# Tuning a helical minibinder against a DUF7878 domain

A methionine on a surface loop is the landmark of this site on a DUF7878 domain-containing protein. Acidic residues share its loop, while a tryptophan, a tyrosine and a proline offer more nonpolar surface nearby. The binder was a 63-residue minibinder that faced this patch with its second and third helices.

Target sequence: MLLTYDALDLTEVRGRAPVDVLAGVDAGFRVVDGDRVVYEDPSFPVVELAWSLLRWLDQPDRGDFVFDSMSFEEPGALTVRRQGAGWVFGSVFVPDVASDPVSWGEVERSVRAFTRRVTADLTAVGLDATDALRYPPAR

Starting binder: MISEEELERILEEVKKIDSLEELVYAFLYYRELDGEGAKEIKKSIRERIKEVKKEEREERERQ

Modelled complex:
Amino acid sequence: MLLTYDALDLTEVRGRAPVDVLAGVDAGFRVVDGDRVVYEDPSFPVVELAWSLLRWLDQPDRGDFVFDSMSFEEPGALTVRRQGAGWVFGSVFVPDVASDPVSWGEVERSVRAFTRRVTADLTAVGLDATDALRYPPAR
Amino acid sequence: MISEEELERILEEVKKIDSLEELVYAFLYYRELDGEGAKEIKKSIRERIKEVKKEEREERERQ
Repeated sequence: MLLTYDALDLTEVRGRAPVDVLAGVDAGFRVVDGDRVVYEDPSFPVVELAWSLLRWLDQPDRGDFVFDSMSFEEPGALTVRRQGAGWVFGSVFVPDVASDPVSWGEVERSVRAFTRRVTADLTAVGLDATDALRYPPAR
Repeated sequence: MISEEELERILEEVKKIDSLEELVYAFLYYRELDGEGAKEIKKSIRERIKEVKKEEREERERQ
């Protein structure tokens, strides 16, 4: 699976605080299974997604992922749901399209590759990716 | 557990928040809670975030 995006859109970023990065950075986003696009959105909150996916991976139990975003009226703009022995990427906005099932190892690799790219791209434009992805700060 | 009285009060308070930082913090707080009360509060926060972002965008465009 490939979670990919076009260049970061910083138009809505008002400042350099972690909350400004988390809530203000968008990009054209795609979920690609081989050469097939499962979901795409021209303006997607890719930093919020990275934040959410990292917290999901840190959970001790492997529940389904349903993106509960500040930017969408309903949860599920991206989903990663268990189906049999595998995992399926999809979206509640495109209910008839889903990825083929993939292993958990592939889910984790795909998510970590995506979050590493978000981190690198934020750093390249002078924003603090570490503080944004661990928001809110510990006491 | 959020009581019905406390829920109503929180929903009214959310409508008055003008700070994106406060709204994001509140959303992430309620994202960790279960129940129908937390769902309603998150919905209200999402709507308020959209309003605040729209107001800020419009202000920038006027400059």

All structures here were modeled, so every effect on binding is a prediction rather than a measurement. Each step edited the best design so far, the incumbent, and was judged against it.

## 1. L28→V, I49→L and R60→E

Due to L28→V, I49→L and R60→E, the predicted interaction was reinforced. On binder helix 2, V28 kept leucine's contacts with target W51 and Y135 and added P136. On helix 3, L49 lay against target M70 just as isoleucine had. The charge reversal at position 60 exchanged a salt bridge to target E12 for one to R14, which binder E56 stopped contacting.

Better nonpolar fit or better charge pairing could have been responsible, but no edit was tested alone. All three were carried forward.

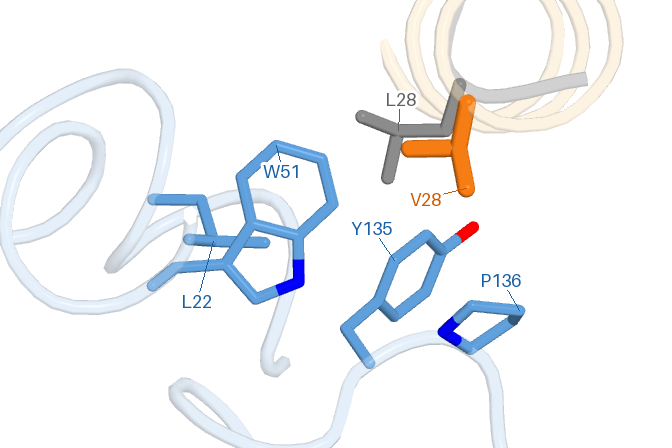
L28→V beside target L22, W51, Y135 and P136, with the old side chain gray, the new one orange and target residues blue. The close-ups each come from a single predicted structure, whose polar contacts are dashed; the text goes by what most predictions agree on, which may be fewer bonds.

## 2. V24→I

Status of V24→I: predicted affinity diminished versus the incumbent. Both side chains sat on helix 2 against target V19, M70 and Y135, so the extra carbon found no new partner. Meanwhile, binder L20 lost touch with target A23. Valine may already have filled the space, with anything larger nudging the helix out of place. V24 stayed.

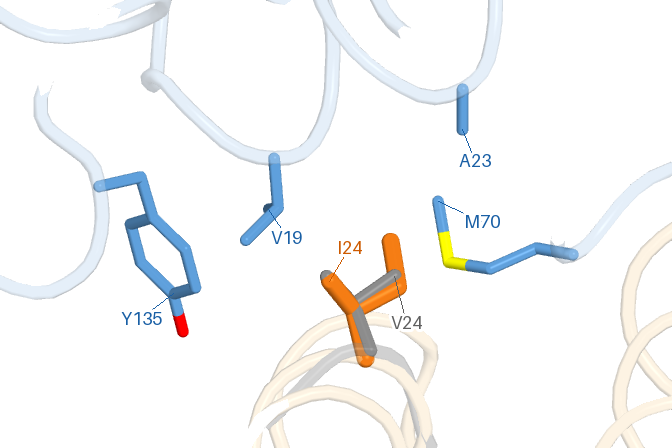
V24→I with target V19, A23, M70 and Y135.

## 3. V28→Y

Put simply, V28→Y was expected to make this binder stick less tightly. Tyrosine kept valine's contacts with target W51, Y135 and P136 and reached M70 as well. Binder R31 even moved away from the similarly charged target R55.

Those changes look helpful, so the contacts do not explain the loss. Possibly the ring was too bulky for a spot that suited a compact side chain. The incumbent kept V28.

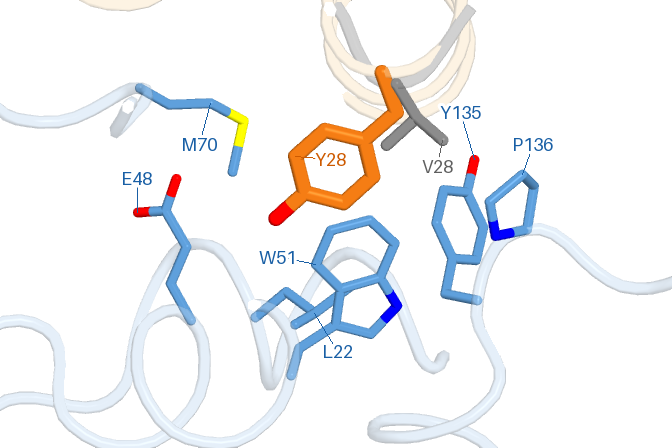
V28→Y among target L22, E48, W51, M70, Y135 and P136.

## 4. L20→I

L20→I made predicted binding little different. Leucine at this helix 2 position had rested against target A23, whereas isoleucine only grazed target R14 and D20. Giving up the A23 contact at so little cost suggested that it contributed little. L20 remained.

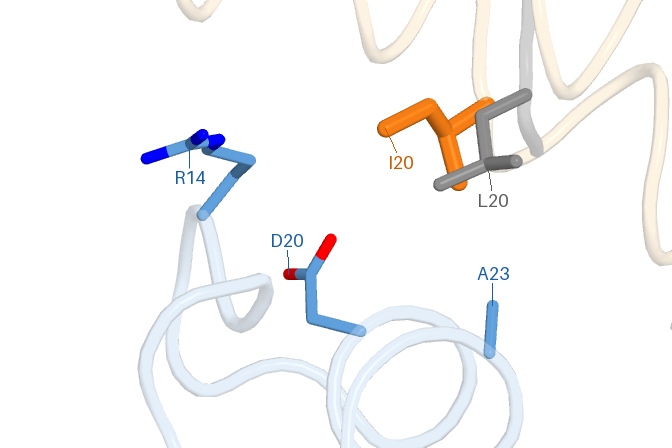
L20→I near target R14, D20 and A23.

## 5. F27→R

Due to F27→R, the modeled interaction was undermined. The phenylalanine on helix 2 had covered target D68, S69 and M70. Arginine still touched M70, and it formed a salt bridge with D68 and a hydrogen bond to the S69 backbone.

However, binder R46 lost those very same polar links, though it gained contact with target F72. The new arginine seems to have taken over a neighbor's job while sacrificing a broad aromatic surface. F27 was retained.

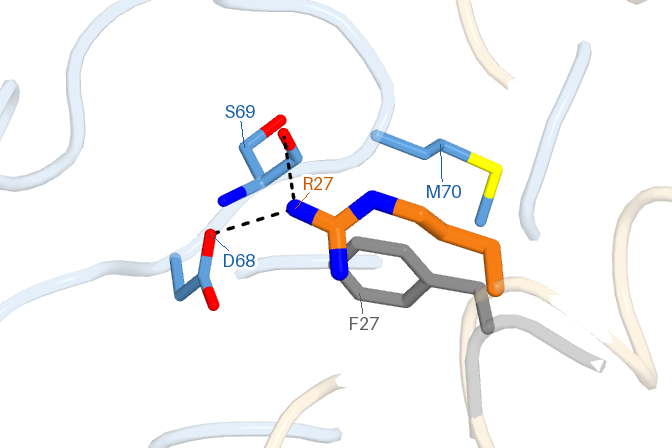
F27→R against target D68, S69 and M70.

## 6. R46→Q

Status of R46→Q: computed affinity fell below the incumbent's. From helix 3, arginine had paired with target D68, hydrogen-bonded to the S69 backbone and leaned on M70. Glutamine kept the last two interactions and added a bond to the F72 backbone, but a neutral amide cannot form a salt bridge.

Elsewhere, binder E21 gained a backbone hydrogen bond with target Y135, while binder V28 lost contact with that tyrosine. The missing positive charge beside an acidic loop was the likeliest cause, and the edit was dropped.

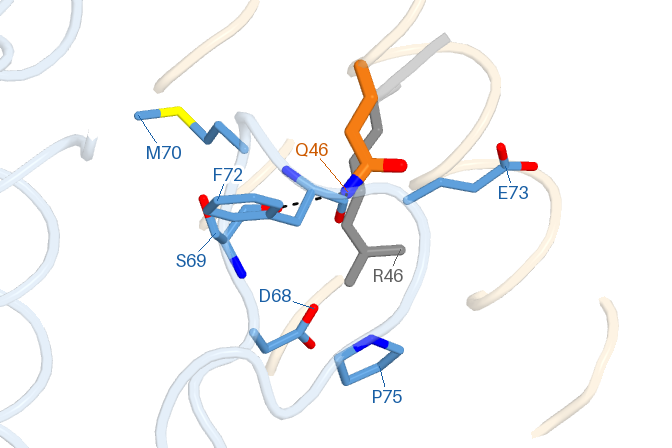
R46→Q alongside target D68, S69, M70, F72, E73 and P75.

## 7. L20→F

Put simply, L20→F was predicted to leave the binder sticking about as before. The ring extended leucine's contact with target A23 to R14 and V19. Binder E56 replaced E60 as the salt-bridge partner of target R14, and binder K53 lost its hydrogen bond to the A23 backbone.

Gains and losses may have canceled, although the similar result with isoleucine suggested a tolerant position. The incumbent was unchanged.

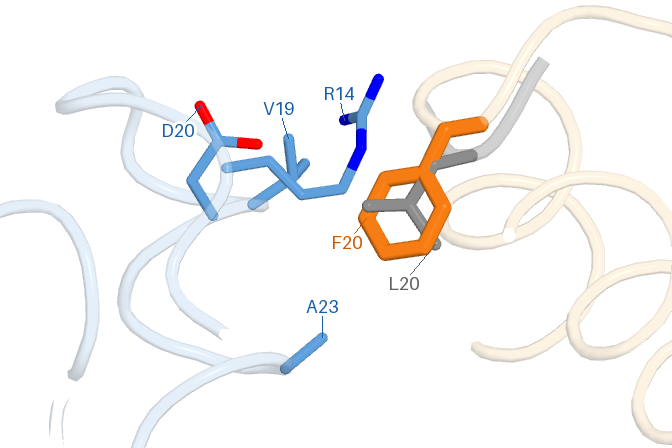
L20→F with target R14, V19, D20 and A23.

## 8. E21→G, F27→D and R31→I

E21→G, F27→D and R31→I together made predicted binding far weaker. In the incumbent, these helix 2 residues had touched target V19, the D68–M70 stretch, and W51 and S52, respectively. The variant could not be placed reliably on the target, so there were no new contacts to interpret.

Glycine tends to destabilize helices, and an aspartate at position 27 would put negative charge near target D68 while removing the ring. Either could have hurt, but the blame could not be divided among the edits. None was kept.

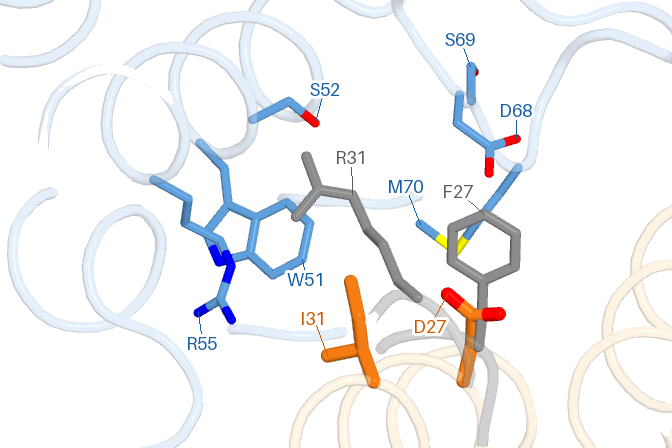
R31→I and F27→D with target W51, S52, R55, D68, S69 and M70.

## 9. L49→R

Due to L49→R, the predicted interaction was severely undermined. Arginine still touched target M70, as leucine had, and added a hydrogen bond to the A23 backbone. But binder L20 and K53 lost their respective contact and hydrogen bond with A23, and binder Y25 came away from target P136.

A long, charged side chain probably fitted badly into this nonpolar spot, disturbing both binding helices. L49 stayed.

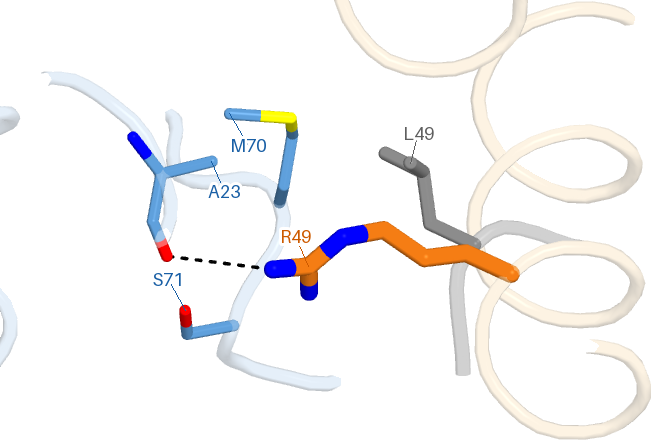
L49→R next to target A23, M70 and S71.

## 10. R31→Q

Status of R31→Q: modeled affinity improved over the incumbent. Arginine had lain against target W51 and hydrogen-bonded to S52, but it also brought its positive charge near target R55. Glutamine gave up those contacts and bonded to the D68 backbone instead. Binder L20 also picked up target D20, and binder Y25 gained a backbone hydrogen bond with target Y135.

Relief of charge repulsion, with hydrogen bonding still available, was a plausible explanation. Q31 joined the incumbent.

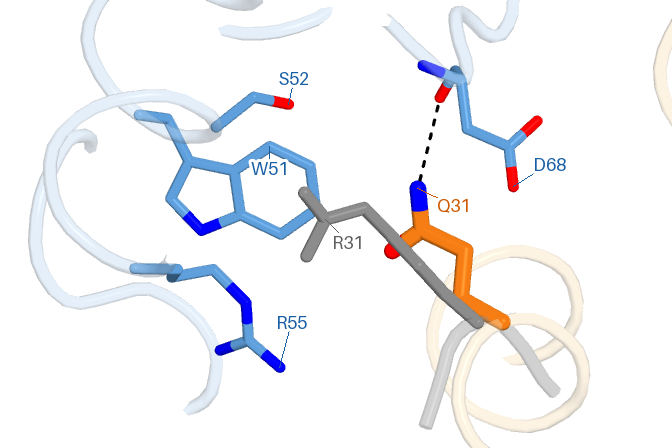
R31→Q among target W51, S52, R55 and D68.

## 11. Q31→K, K39→P and S44→A

Put simply, Q31→K, K39→P and S44→A were expected to loosen the binder's grip. Lysine kept glutamine's bond to the target D68 backbone, made further contact with that residue and hydrogen-bonded to S52. Positions 39 and 44, on helix 3, had no lasting contact with the target before or after.

Restoring a positive charge at position 31 may have cost something, or proline may have disturbed the helix. This step could not separate the possibilities, and all three edits were discarded.

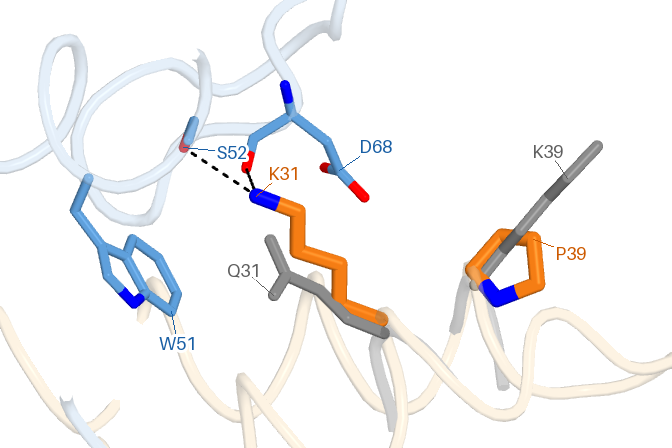
Q31→K and K39→P, shown with target W51, S52 and D68.

## 12. R46→K

R46→K made predicted binding stronger. Lysine preserved arginine's salt bridge to target D68, its bonds to the S69 and F72 backbone, and its contact with M70. It added a bond to the E73 backbone and nestled against F72. Binder Y25 lost its hydrogen bonds with target Y135 and R139, yet the balance remained favorable.

Together with the glutamine result, this suggested that the loop preferred a positive charge, and that a compact ammonium group fitted among its backbone carbonyls better than a flat guanidinium. K46 was carried forward.

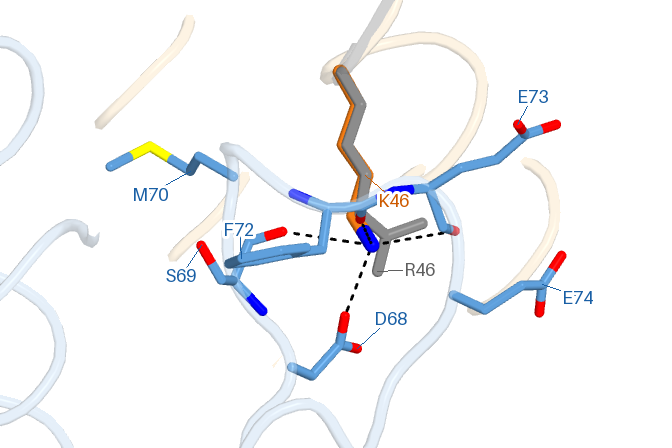
R46→K at the target loop containing D68, S69, M70, F72, E73 and E74.

## 13. G37→Y

Due to G37→Y, the computed interaction was essentially undisturbed. Neither glycine nor tyrosine at this helix 3 position engaged the target consistently, so the added ring apparently had nothing to bind. G37 remained.

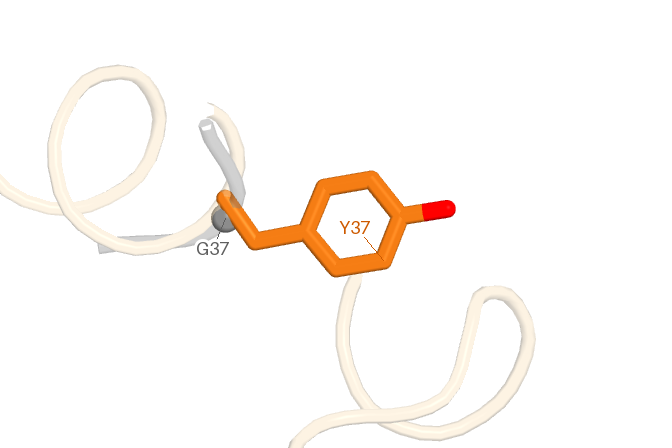
G37→Y, with no target residue near enough to be drawn.

## 14. K43→A, K53→P and R57→I

Status of K43→A, K53→P and R57→I: predicted affinity diminished. Along helix 3, K43 had paired with target E74, K53 had touched A23 and bonded to its backbone, and R57 had paired with E12. Alanine and proline replaced none of this, and isoleucine merely brushed target R14. Binder E60 also lost its salt bridge to R14.

Stripped polar contacts and a proline inside the helix were both credible causes, though neither was isolated. The incumbent stood.

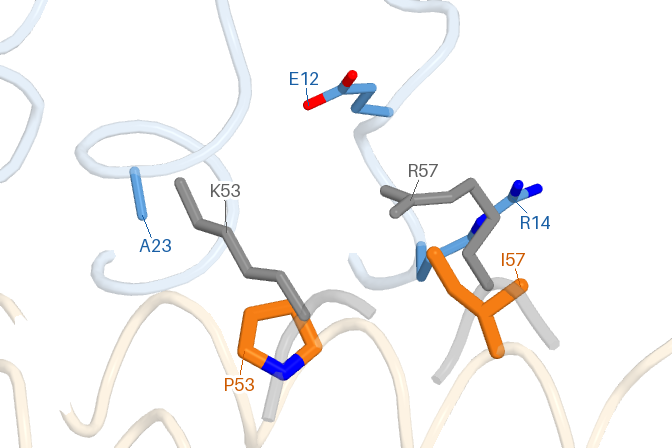
R57→I and K53→P near target E12, R14 and A23.

## 15. Q31→K, G37→Y and E59→A

Put simply, Q31→K, G37→Y and E59→A made the binder stick less tightly in the prediction. K31 held the bond to the target D68 backbone and touched W51, while binder F27 lost contact with target S69. Positions 37 and 59 formed no persistent target contacts in either design.

Since G37→Y had been neutral alone, suspicion fell mainly on the lysine, although E59→A could not be excluded. The set was not adopted.

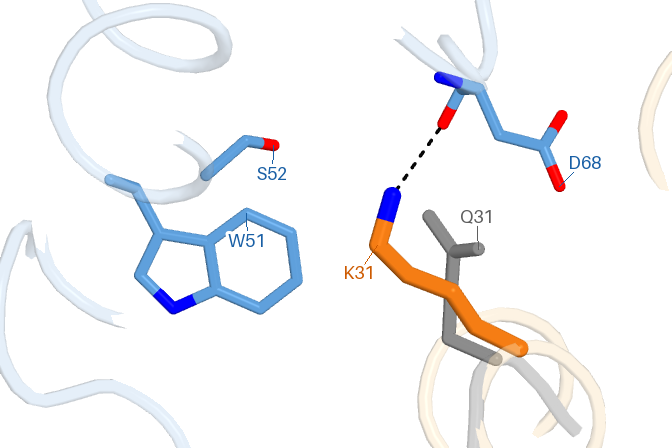
Q31→K with target W51, S52 and D68.

## 16. E55→M

E55→M made no appreciable difference to predicted binding. This binder position on helix 3 had no stable target partner as either glutamate or methionine, which probably explained why losing the charge mattered so little. E55 stayed.

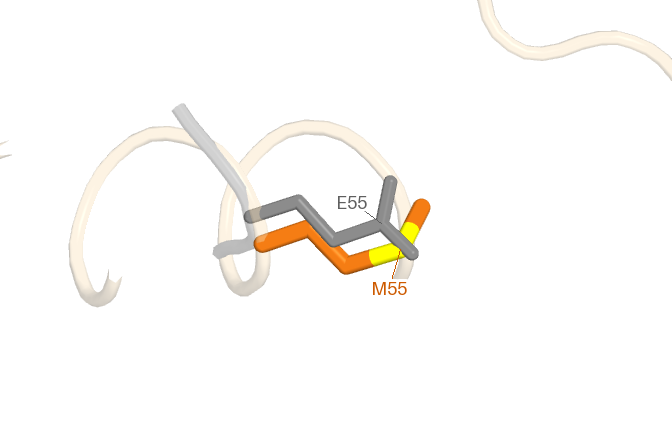
E55→M, with no target residue within drawing range.

## 17. Q31→K

Due to Q31→K alone, the predicted interaction was undermined. Lysine bonded to the target D68 backbone just as glutamine had, and the only contact lost was between binder K53 and target A23.

The contacts explained little, but lysine was now shown to be unfavorable by itself. Both arginine and lysine had fared worse than glutamine, consistent with a penalty for positive charge in the vicinity of target R55. Q31 was kept.

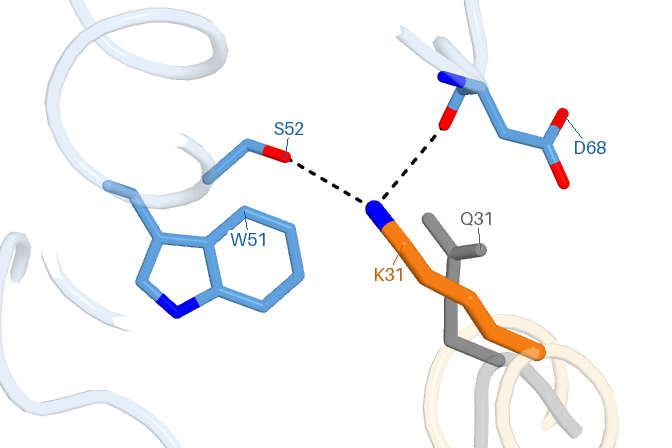
Q31→K beside target W51, S52 and D68.

## What this target wants from a binder

The best design was the incumbent from step 12, carrying L28→V, R31→Q, R46→K, I49→L and R60→E. It was predicted to bind far better than the start, with a confidently modeled interface.

Final binder: MISEEELERILEEVKKIDSLEELVYAFVYYQELDGEGAKEIKKSIKERLKEVKKEEREEEERQ

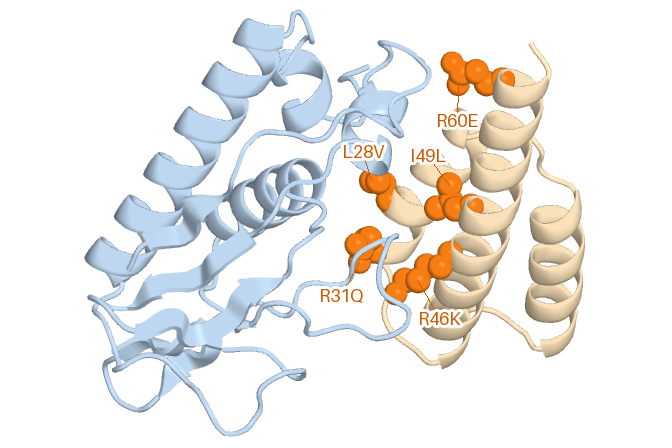
The final complex, with the target pale blue, the binder pale orange and side chains that differ from the start as orange spheres.

The predictions favored a closely fitted nonpolar center: binder V24, F27 and L49 around target M70, and V28 against target W51, Y135 and P136. At the polar positions, they favored lysine at 46 for the target's acidic loop and neutral glutamine at 31 for the D68 backbone. Salt bridges completed the modeled interface, joining binder E32, K42, K43, R57 and E60 to target R55, D68, E74, E12 and R14, respectively, though none was tested individually. Binder positions 20, 37 and 55 tolerated the replacements tried.

The predictions argued against extra bulk at binder positions 24 and 28, charge at 27 and 49, positive charge at 31, and loss of charge at 46. Overall, they favored side chains of the right size and charge over those that simply touched more of the target.